# Designing a minibinder against a Rap1a/Tai family immunity protein

How do you cover a surface where oily and charged side chains sit side by side? That was the problem on this Rap1a/Tai family immunity protein from Gammaproteobacteria, whose site mixed leucine, isoleucine, methionine and tyrosine with glutamate, lysine and arginine. Burying nonpolar surface generally helps, but polar groups that lose their water need new partners.

All structures and outcomes here were predicted from models of the complex, not measured.

Target sequence: MKTVKNLTLSFLVYVFLASCSMAEDRGIVVPDDNKQRLIIDNINLSASDFFDAYMSRDVAKRRLAEMYLAGTLDVTEGQAWCGYGLALPGSIQEQIYIGFKNKSEKALKARASTVITAIMIEILPCKENH

Starting binder, 94 residues: GKKRKISKQELLFKLNEVLRYFVLKNRGLKPPKLIDSDVKSVKEAIKDKKEKKEIKEHFLDALEFLLNQNDELAEKIKDPEKEFEEFVKWVKKQ

## 1. Positions 13 and 20

The first design changed the binder's phenylalanine 13 to methionine and arginine 20 to tyrosine. Phe13 had rested against the target's Ala87, Ser91, Ile92, Gln95, Ile123 and Leu124, while Arg20 formed a salt bridge with target Glu94.

The pair was predicted to impair binding severely, and both were dropped. No reliable bound arrangement emerged. Losing the ring, the salt bridge or both could have been responsible.

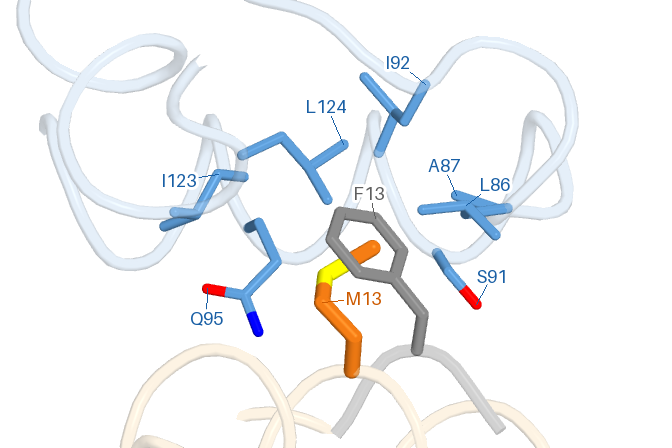
Phenylalanine 13 to methionine near target Ala87, Ser91, Ile123 and Leu124, with the old side chain gray, the new one orange and target residues blue. Here and below, any dashes link polar atoms that lie close in one sampled model; the text goes by what most predictions agree on, which may be fewer bonds.

## 2. Positions 17 and 69

Next came glutamate 17 to asparagine and glutamine 69 to arginine. Glu17 had touched target Leu88 and hydrogen-bonded to Ser91, and Gln69 had hydrogen-bonded to target Arg62.

This was a likely improvement, and it became the best design so far. Asn17 kept similar contacts without the charge. Arg69 formed a salt bridge with target Glu66 and a hydrogen bond to the Tyr54 backbone, which plausibly outweighed the repulsion from nearby Arg62. Either mutation may have contributed.

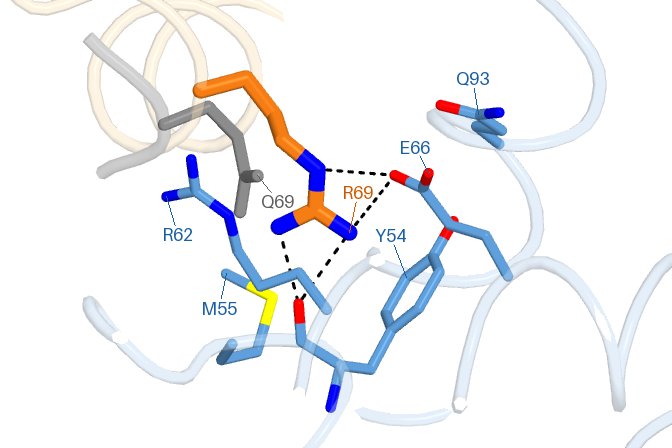
Glutamine 69 to arginine, with target Tyr54, Arg62 and Glu66.

## 3. Positions 10 and 13

This design combined glutamate 10 to serine with phenylalanine 13 to methionine. Glu10 had no consistent partner at this stage, while Phe13 still occupied its largely nonpolar patch.

The prediction was a poorer binder than the best design so far, so neither was kept. Ser10 also found no partner, Met13 missed target Ile92, and the binder's Asn16 lost a hydrogen bond to target Glu94. Flexible methionine may have fitted less snugly, though it was not tested alone.

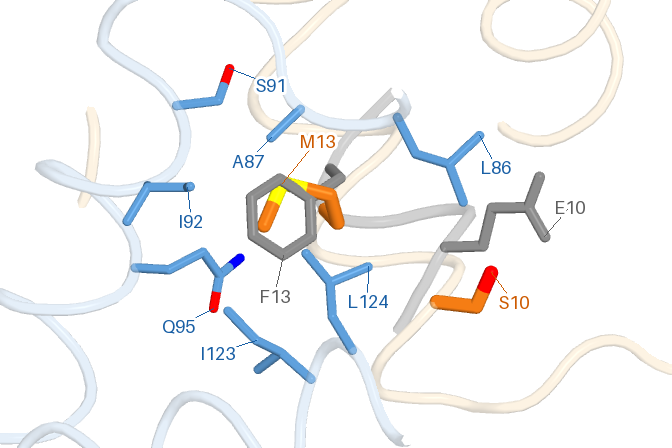
Phenylalanine 13 to methionine and glutamate 10 to serine, with target Leu86, Ile92, Ile123 and Leu124.

## 4. Positions 9 and 66

Here glutamine 9 went to proline and leucine 66 to glutamine. Gln9 had touched target Ile123, and the binder's Leu66 had lain against target Glu94.

For predicted binding the combination was beneficial, and both were carried forward. Pro9 retained the Ile123 contact, while Gln66 hydrogen-bonded to Glu94. An amide is a more natural neighbor for a carboxylate than leucine is, and proline may have steadied the start of the first helix. Their shares could not be separated.

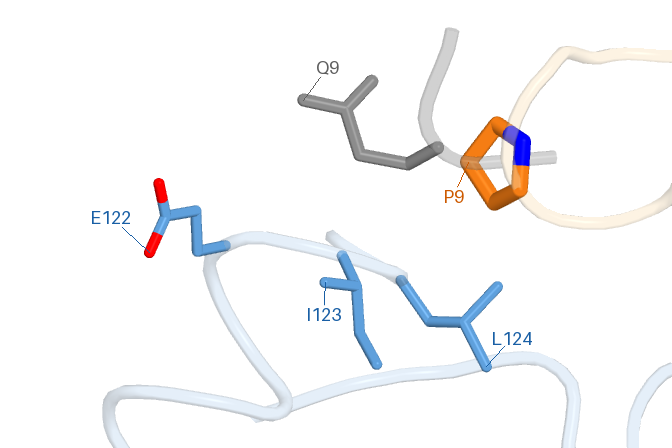
Glutamine 9 to proline, with target Glu122, Ile123 and Leu124.

## 5. Positions 35 and 49

The mutations were isoleucine 35 to lysine and lysine 49 to glutamate. Ile35, in a binder loop, had only grazed target Leu88, and Lys49 had no regular contact.

The variant was predicted to bind about as well and was not adopted. Neither new side chain engaged the target, and the binder's Asn17 stopped leaning on Leu88. Both positions were probably too peripheral to matter much.

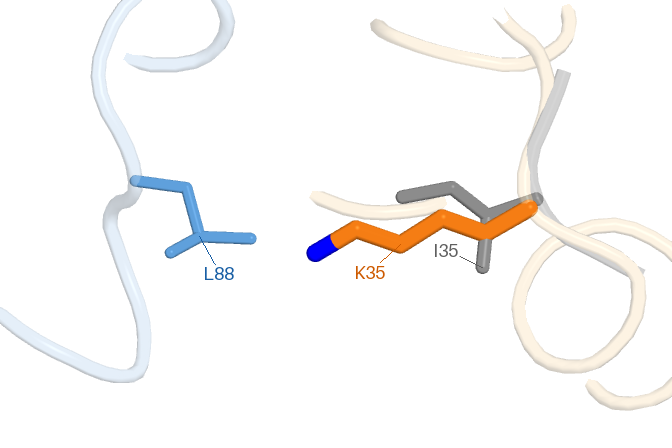
Isoleucine 35 to lysine near target Leu88, with the old binder superimposed on the new pose.

## 6. Positions 58 and 68

This design changed histidine 58 to asparagine and asparagine 68 to tyrosine. His58 had brushed target Gln95 and Ile98, and Asn68 had hydrogen-bonded to target Tyr97.

Together they impaired predicted binding and were set aside. Asn58 hydrogen-bonded to Gln95, and Tyr68 exchanged the Tyr97 bond for contact with target Met55, which the binder's Arg69 no longer touched. With gains and losses mixed, the contacts offered no clear explanation.

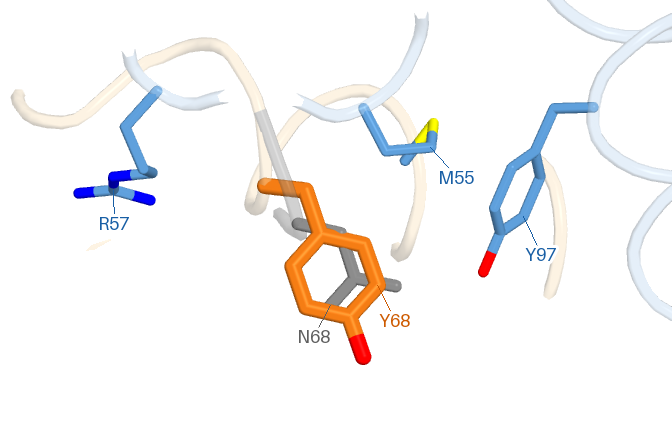
Asparagine 68 to tyrosine, with target Met55, Arg57 and Tyr97.

## 7. Positions 10 and 65

Glutamate 10 to tryptophan was paired with phenylalanine 65 to alanine. Glu10 now touched target Leu86, and Phe65, on the third helix, nestled among target Tyr54, Met55, Gln93, Glu94 and Tyr97.

This was likely a major setback and was discarded. The model could not place the binder with confidence. Alanine presumably left a hollow where the ring had been, although bulky Trp10 could also have interfered.

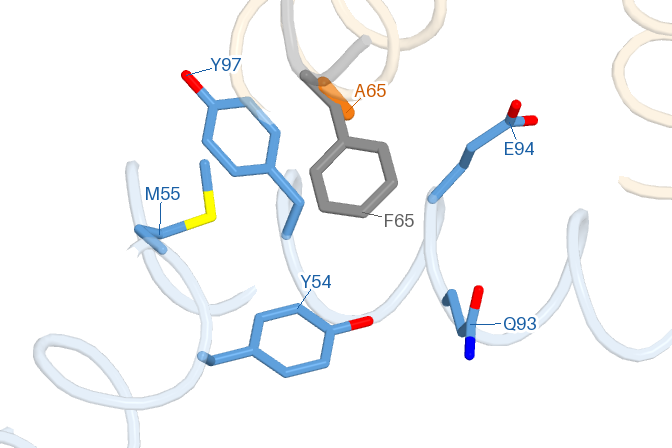
Phenylalanine 65 to alanine, with target Tyr54, Met55, Gln93, Glu94 and Tyr97.

## 8. Positions 13 and 68

Next were phenylalanine 13 to isoleucine and, again, asparagine 68 to tyrosine. Phe13 had stretched from target Ala87 to Ile123 and Leu124, and Asn68 had bonded to target Tyr97.

The pair was predicted to give a better binder, which became the best design so far. Ile13 touched only Ala87, Ser91 and Gln95, and Tyr68 lay against target Met55. The binder's Asn17 gained hydrogen bonds to the backbone of target Leu86 and Leu88, while Asn16 regained its bond to Glu94.

The compact isoleucine may have let the helix seat differently against that loop. Tyr68's presence in the weaker design 6 also pointed toward Ile13, without proving it.

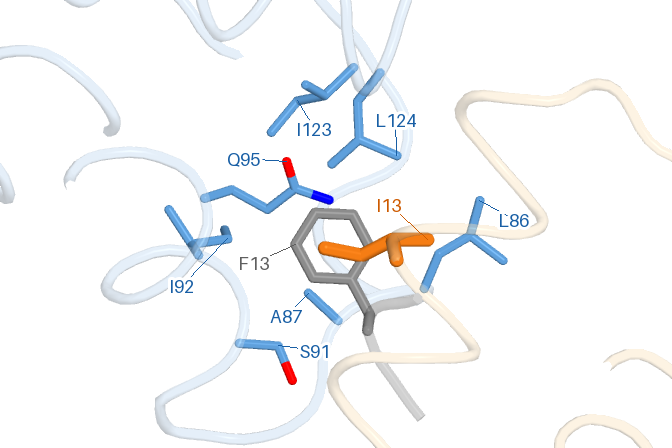
Phenylalanine 13 to isoleucine, with target Ala87, Ser91, Gln95, Ile123 and Leu124.

## 9. Positions 16 and 17

This design took asparagine 16 to histidine and asparagine 17 to arginine. Asn16 had hydrogen-bonded to target Glu94 and Gln95, and Asn17 to Ser91 and the backbone of Leu86 and Leu88.

For modeled binding the pair was strongly detrimental and was not kept. His16 lost the Gln95 bond, Arg17 retained only the bond to Leu86, and the binder's Arg20 let go of the target's Pro89 backbone. The larger side chains together probably upset this close polar network.

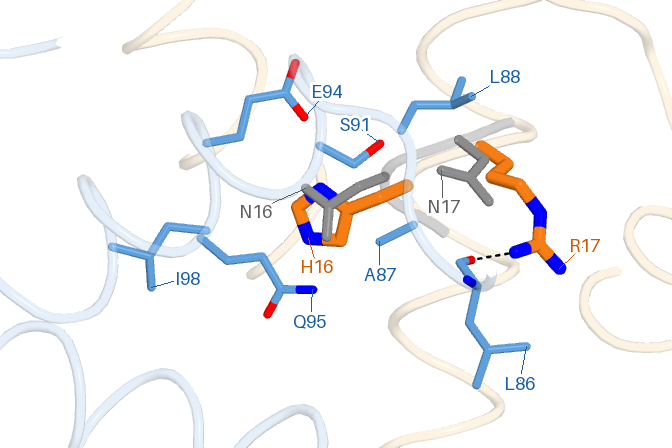
Asparagine 17 to arginine and asparagine 16 to histidine, with target Leu86, Leu88, Ser91, Glu94 and Gln95.

## 10. Positions 13 and 64

Here isoleucine 13 became proline and glutamate 64 became lysine. Ile13 had touched target Ala87, Ser91 and Gln95, while Glu64 had a hydrogen bond to target Tyr97 and a salt bridge with Lys101.

The variant was predicted to bind far worse and was dropped. Pro13 met target Ile123 and Leu124 instead, and Lys64 had no lasting partner. Proline can distort a helix from within, and the charge reversal removed a salt bridge, so both were suspects.

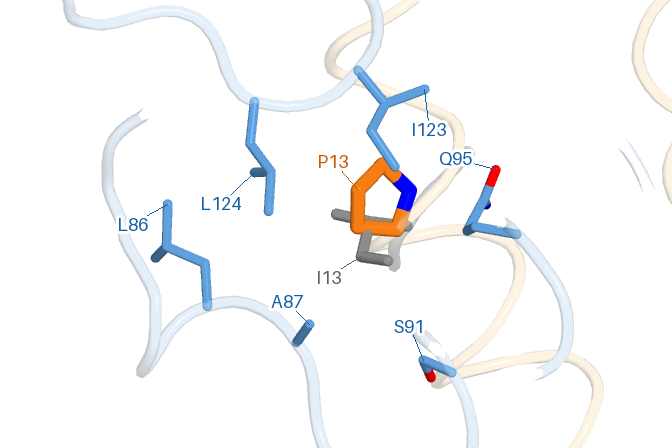
Isoleucine 13 to proline, with target Ala87, Ser91, Gln95, Ile123 and Leu124.

## 11. Positions 32 and 68

The mutations were proline 32 to tyrosine and tyrosine 68 to glutamate. Pro32, in a loop, had skimmed target Leu88, and Tyr68 had rested on target Met55.

They sharply impaired predicted binding, so neither stayed. Tyr32 reached target Leu88 and Pro89, and Glu68 kept Met55 while adding a backbone hydrogen bond with Arg57. However, the binder's Asn16 lost its bonds to Glu94 and Gln95. The added contacts may have come at the cost of shifting the first helix.

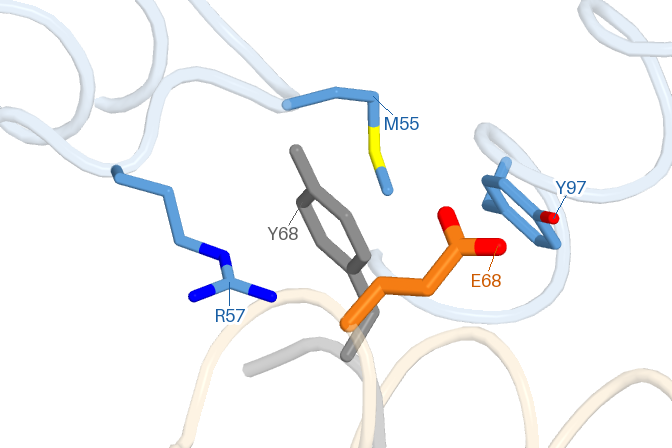
Tyrosine 68 to glutamate, with target Met55, Arg57 and Tyr97.

## 12. Positions 45 and 58

This design paired alanine 45 to glycine with histidine 58 to asparagine. Ala45, in the second helix, had no regular target contact, and His58 lay against target Ile98.

The result was likely a wash, and the best design so far stood. Gly45 stayed out of the interface, while Asn58 traded Ile98 for a hydrogen bond to target Gln95. The binder's Asn16 lost its own Gln95 bond, so the changes may have canceled.

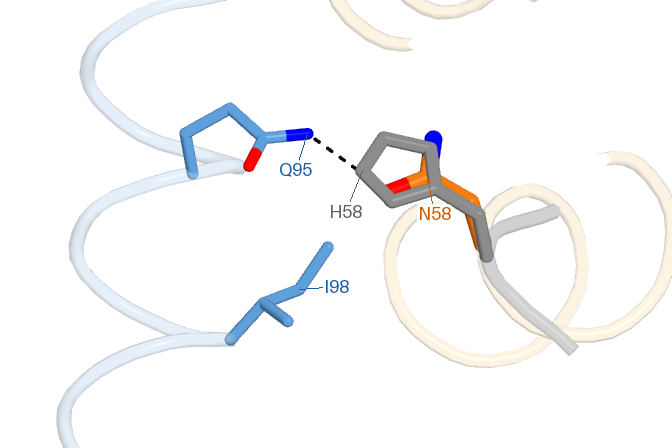
Histidine 58 to asparagine, with target Gln95 and Ile98.

## 13. Positions 17 and 65

Next came asparagine 17 to tyrosine and phenylalanine 65 to leucine. Asn17 had bonded to target Leu86, Leu88 and Ser91, and Phe65 had filled the patch around target Tyr54, Met55 and Tyr97.

Predicted binding was essentially unchanged, and neither was adopted. Tyr17 held only Ser91, and Leu65 kept the ring's contacts except Tyr54. Leucine apparently supplied enough nonpolar bulk, and Asn17's loop bonds seemed dispensable, perhaps because the binder's Ile13 picked up target Leu86 and Ile92.

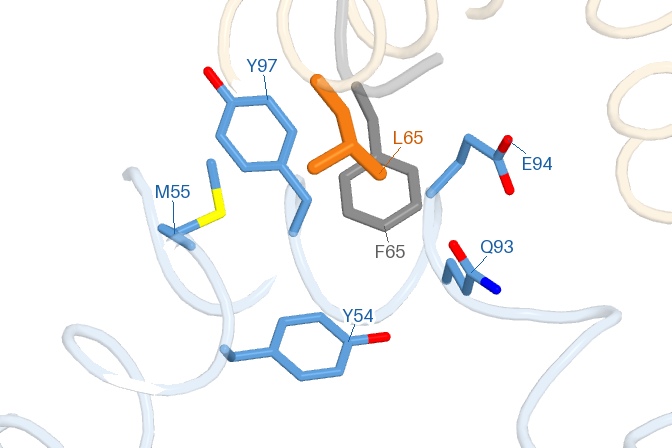
Phenylalanine 65 to leucine, with target Tyr54, Met55, Gln93, Glu94 and Tyr97.

## 14. Positions 13 and 16

Here isoleucine 13 went back to phenylalanine, and asparagine 16 to aspartate. Ile13 had sat against target Ala87, Ser91 and Gln95, and Asn16 had bonded to Glu94 and Gln95.

For predicted binding this was highly detrimental, and both were discarded. Phe13 regained target Leu124, but Asp16 put a negative charge beside Glu94, and the binder's Asn17 lost its bonds to the Leu86 and Leu88 backbone. Repulsion was a plausible cause, possibly compounded by the returning ring.

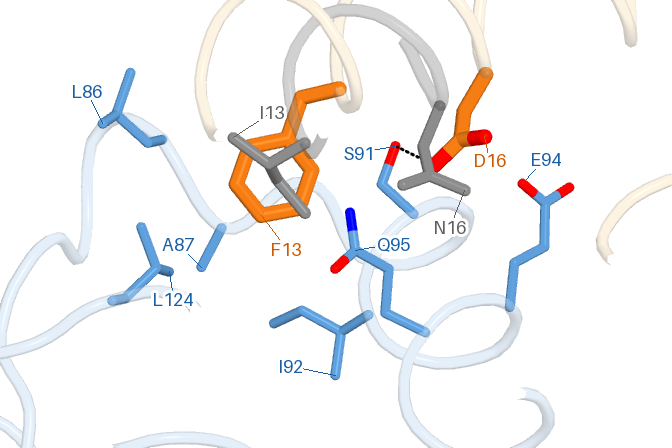
Isoleucine 13 to phenylalanine and asparagine 16 to aspartate, with target Ser91, Glu94, Gln95 and Leu124.

## 15. Positions 17 and 68

This design changed asparagine 17 to glutamine and tyrosine 68 to glycine. Asn17 had bonded to target Ser91 and the preceding loop, and Tyr68 had touched target Met55.

The variant was expected to bind about as well and was not carried forward. Gln17 merely brushed target Gly90 and Ser91, and Gly68 hardly reached Met55. Neither old side chain appeared essential, though the binder's Ile13 again moved onto Leu86 and Ile92 and may have compensated.

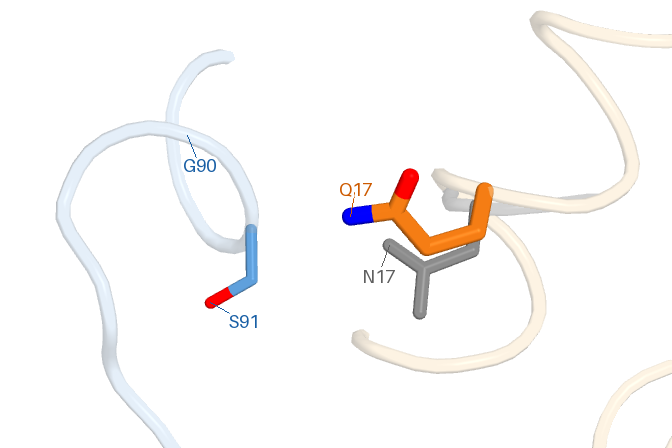
Asparagine 17 to glutamine near target Gly90 and Ser91, with the old binder superimposed on the new pose.

## 16. Positions 20 and 61

Arginine 20 to tyrosine returned, alongside aspartate 61 to phenylalanine. Arg20 had a salt bridge with target Glu94 and a hydrogen bond to the Pro89 backbone. Asp61 had touched target Ile98 and formed a salt bridge with Lys101.

The pair was predicted to impair binding severely and was dropped. No trustworthy complex emerged, plausibly because neither ring could replace a charge pair. Design 1, which also carried Tyr20, had ended the same way, casting suspicion on that mutation without isolating it.

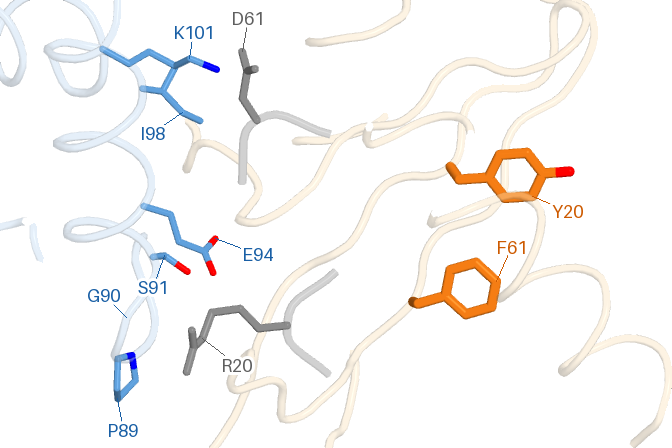
Arginine 20 to tyrosine and aspartate 61 to phenylalanine, overlaid on the earlier design's pose with target Pro89, Glu94, Ile98 and Lys101.

## The best design and what the target favored

Design 8 was the best overall, with a confidently modeled interface and far better predicted binding than the start. It carried Pro9, Ile13, Asn17, Gln66, Tyr68 and Arg69.

Final binder: GKKRKISKPELLIKLNNVLRYFVLKNRGLKPPKLIDSDVKSVKEAIKDKKEKKEIKEHFLDALEFQLYRNDELAEKIKDPEKEFEEFVKWVKKQ

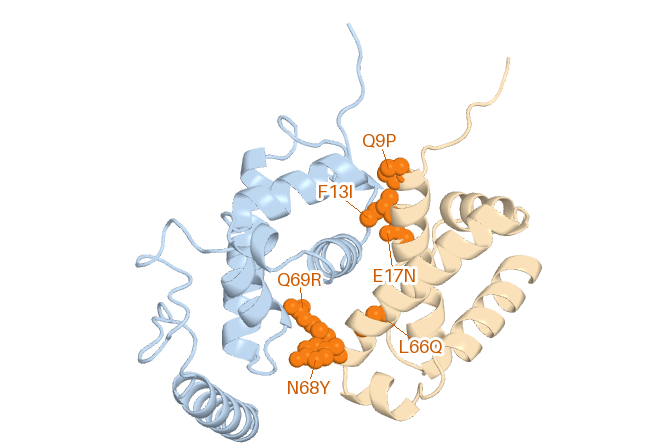
The final complex, with the target pale blue, the binder pale orange and side chains that differ from the start as orange spheres.

Because mutations came in pairs, preferences at single positions remained inferences. On the binder's first helix, the predictions favored a compact, branched nonpolar residue at 13, a neutral amide at 16 for target Glu94 and Gln95, and arginine at 20 to pair with Glu94.

On the third helix, they favored phenylalanine or leucine at 65 against target Met55 and Tyr97, acids at 61 and 64 facing Lys101, an amide at 66 for Glu94, and arginine at 69 for target Glu66. Binder positions 17, 58 and 68 were more forgiving, though not in every combination.

The predictions argued against negative charge beside target Glu94, positive charge facing Lys101, proline at binder position 13, a tiny side chain at 65, and trading salt bridges for aromatic rings.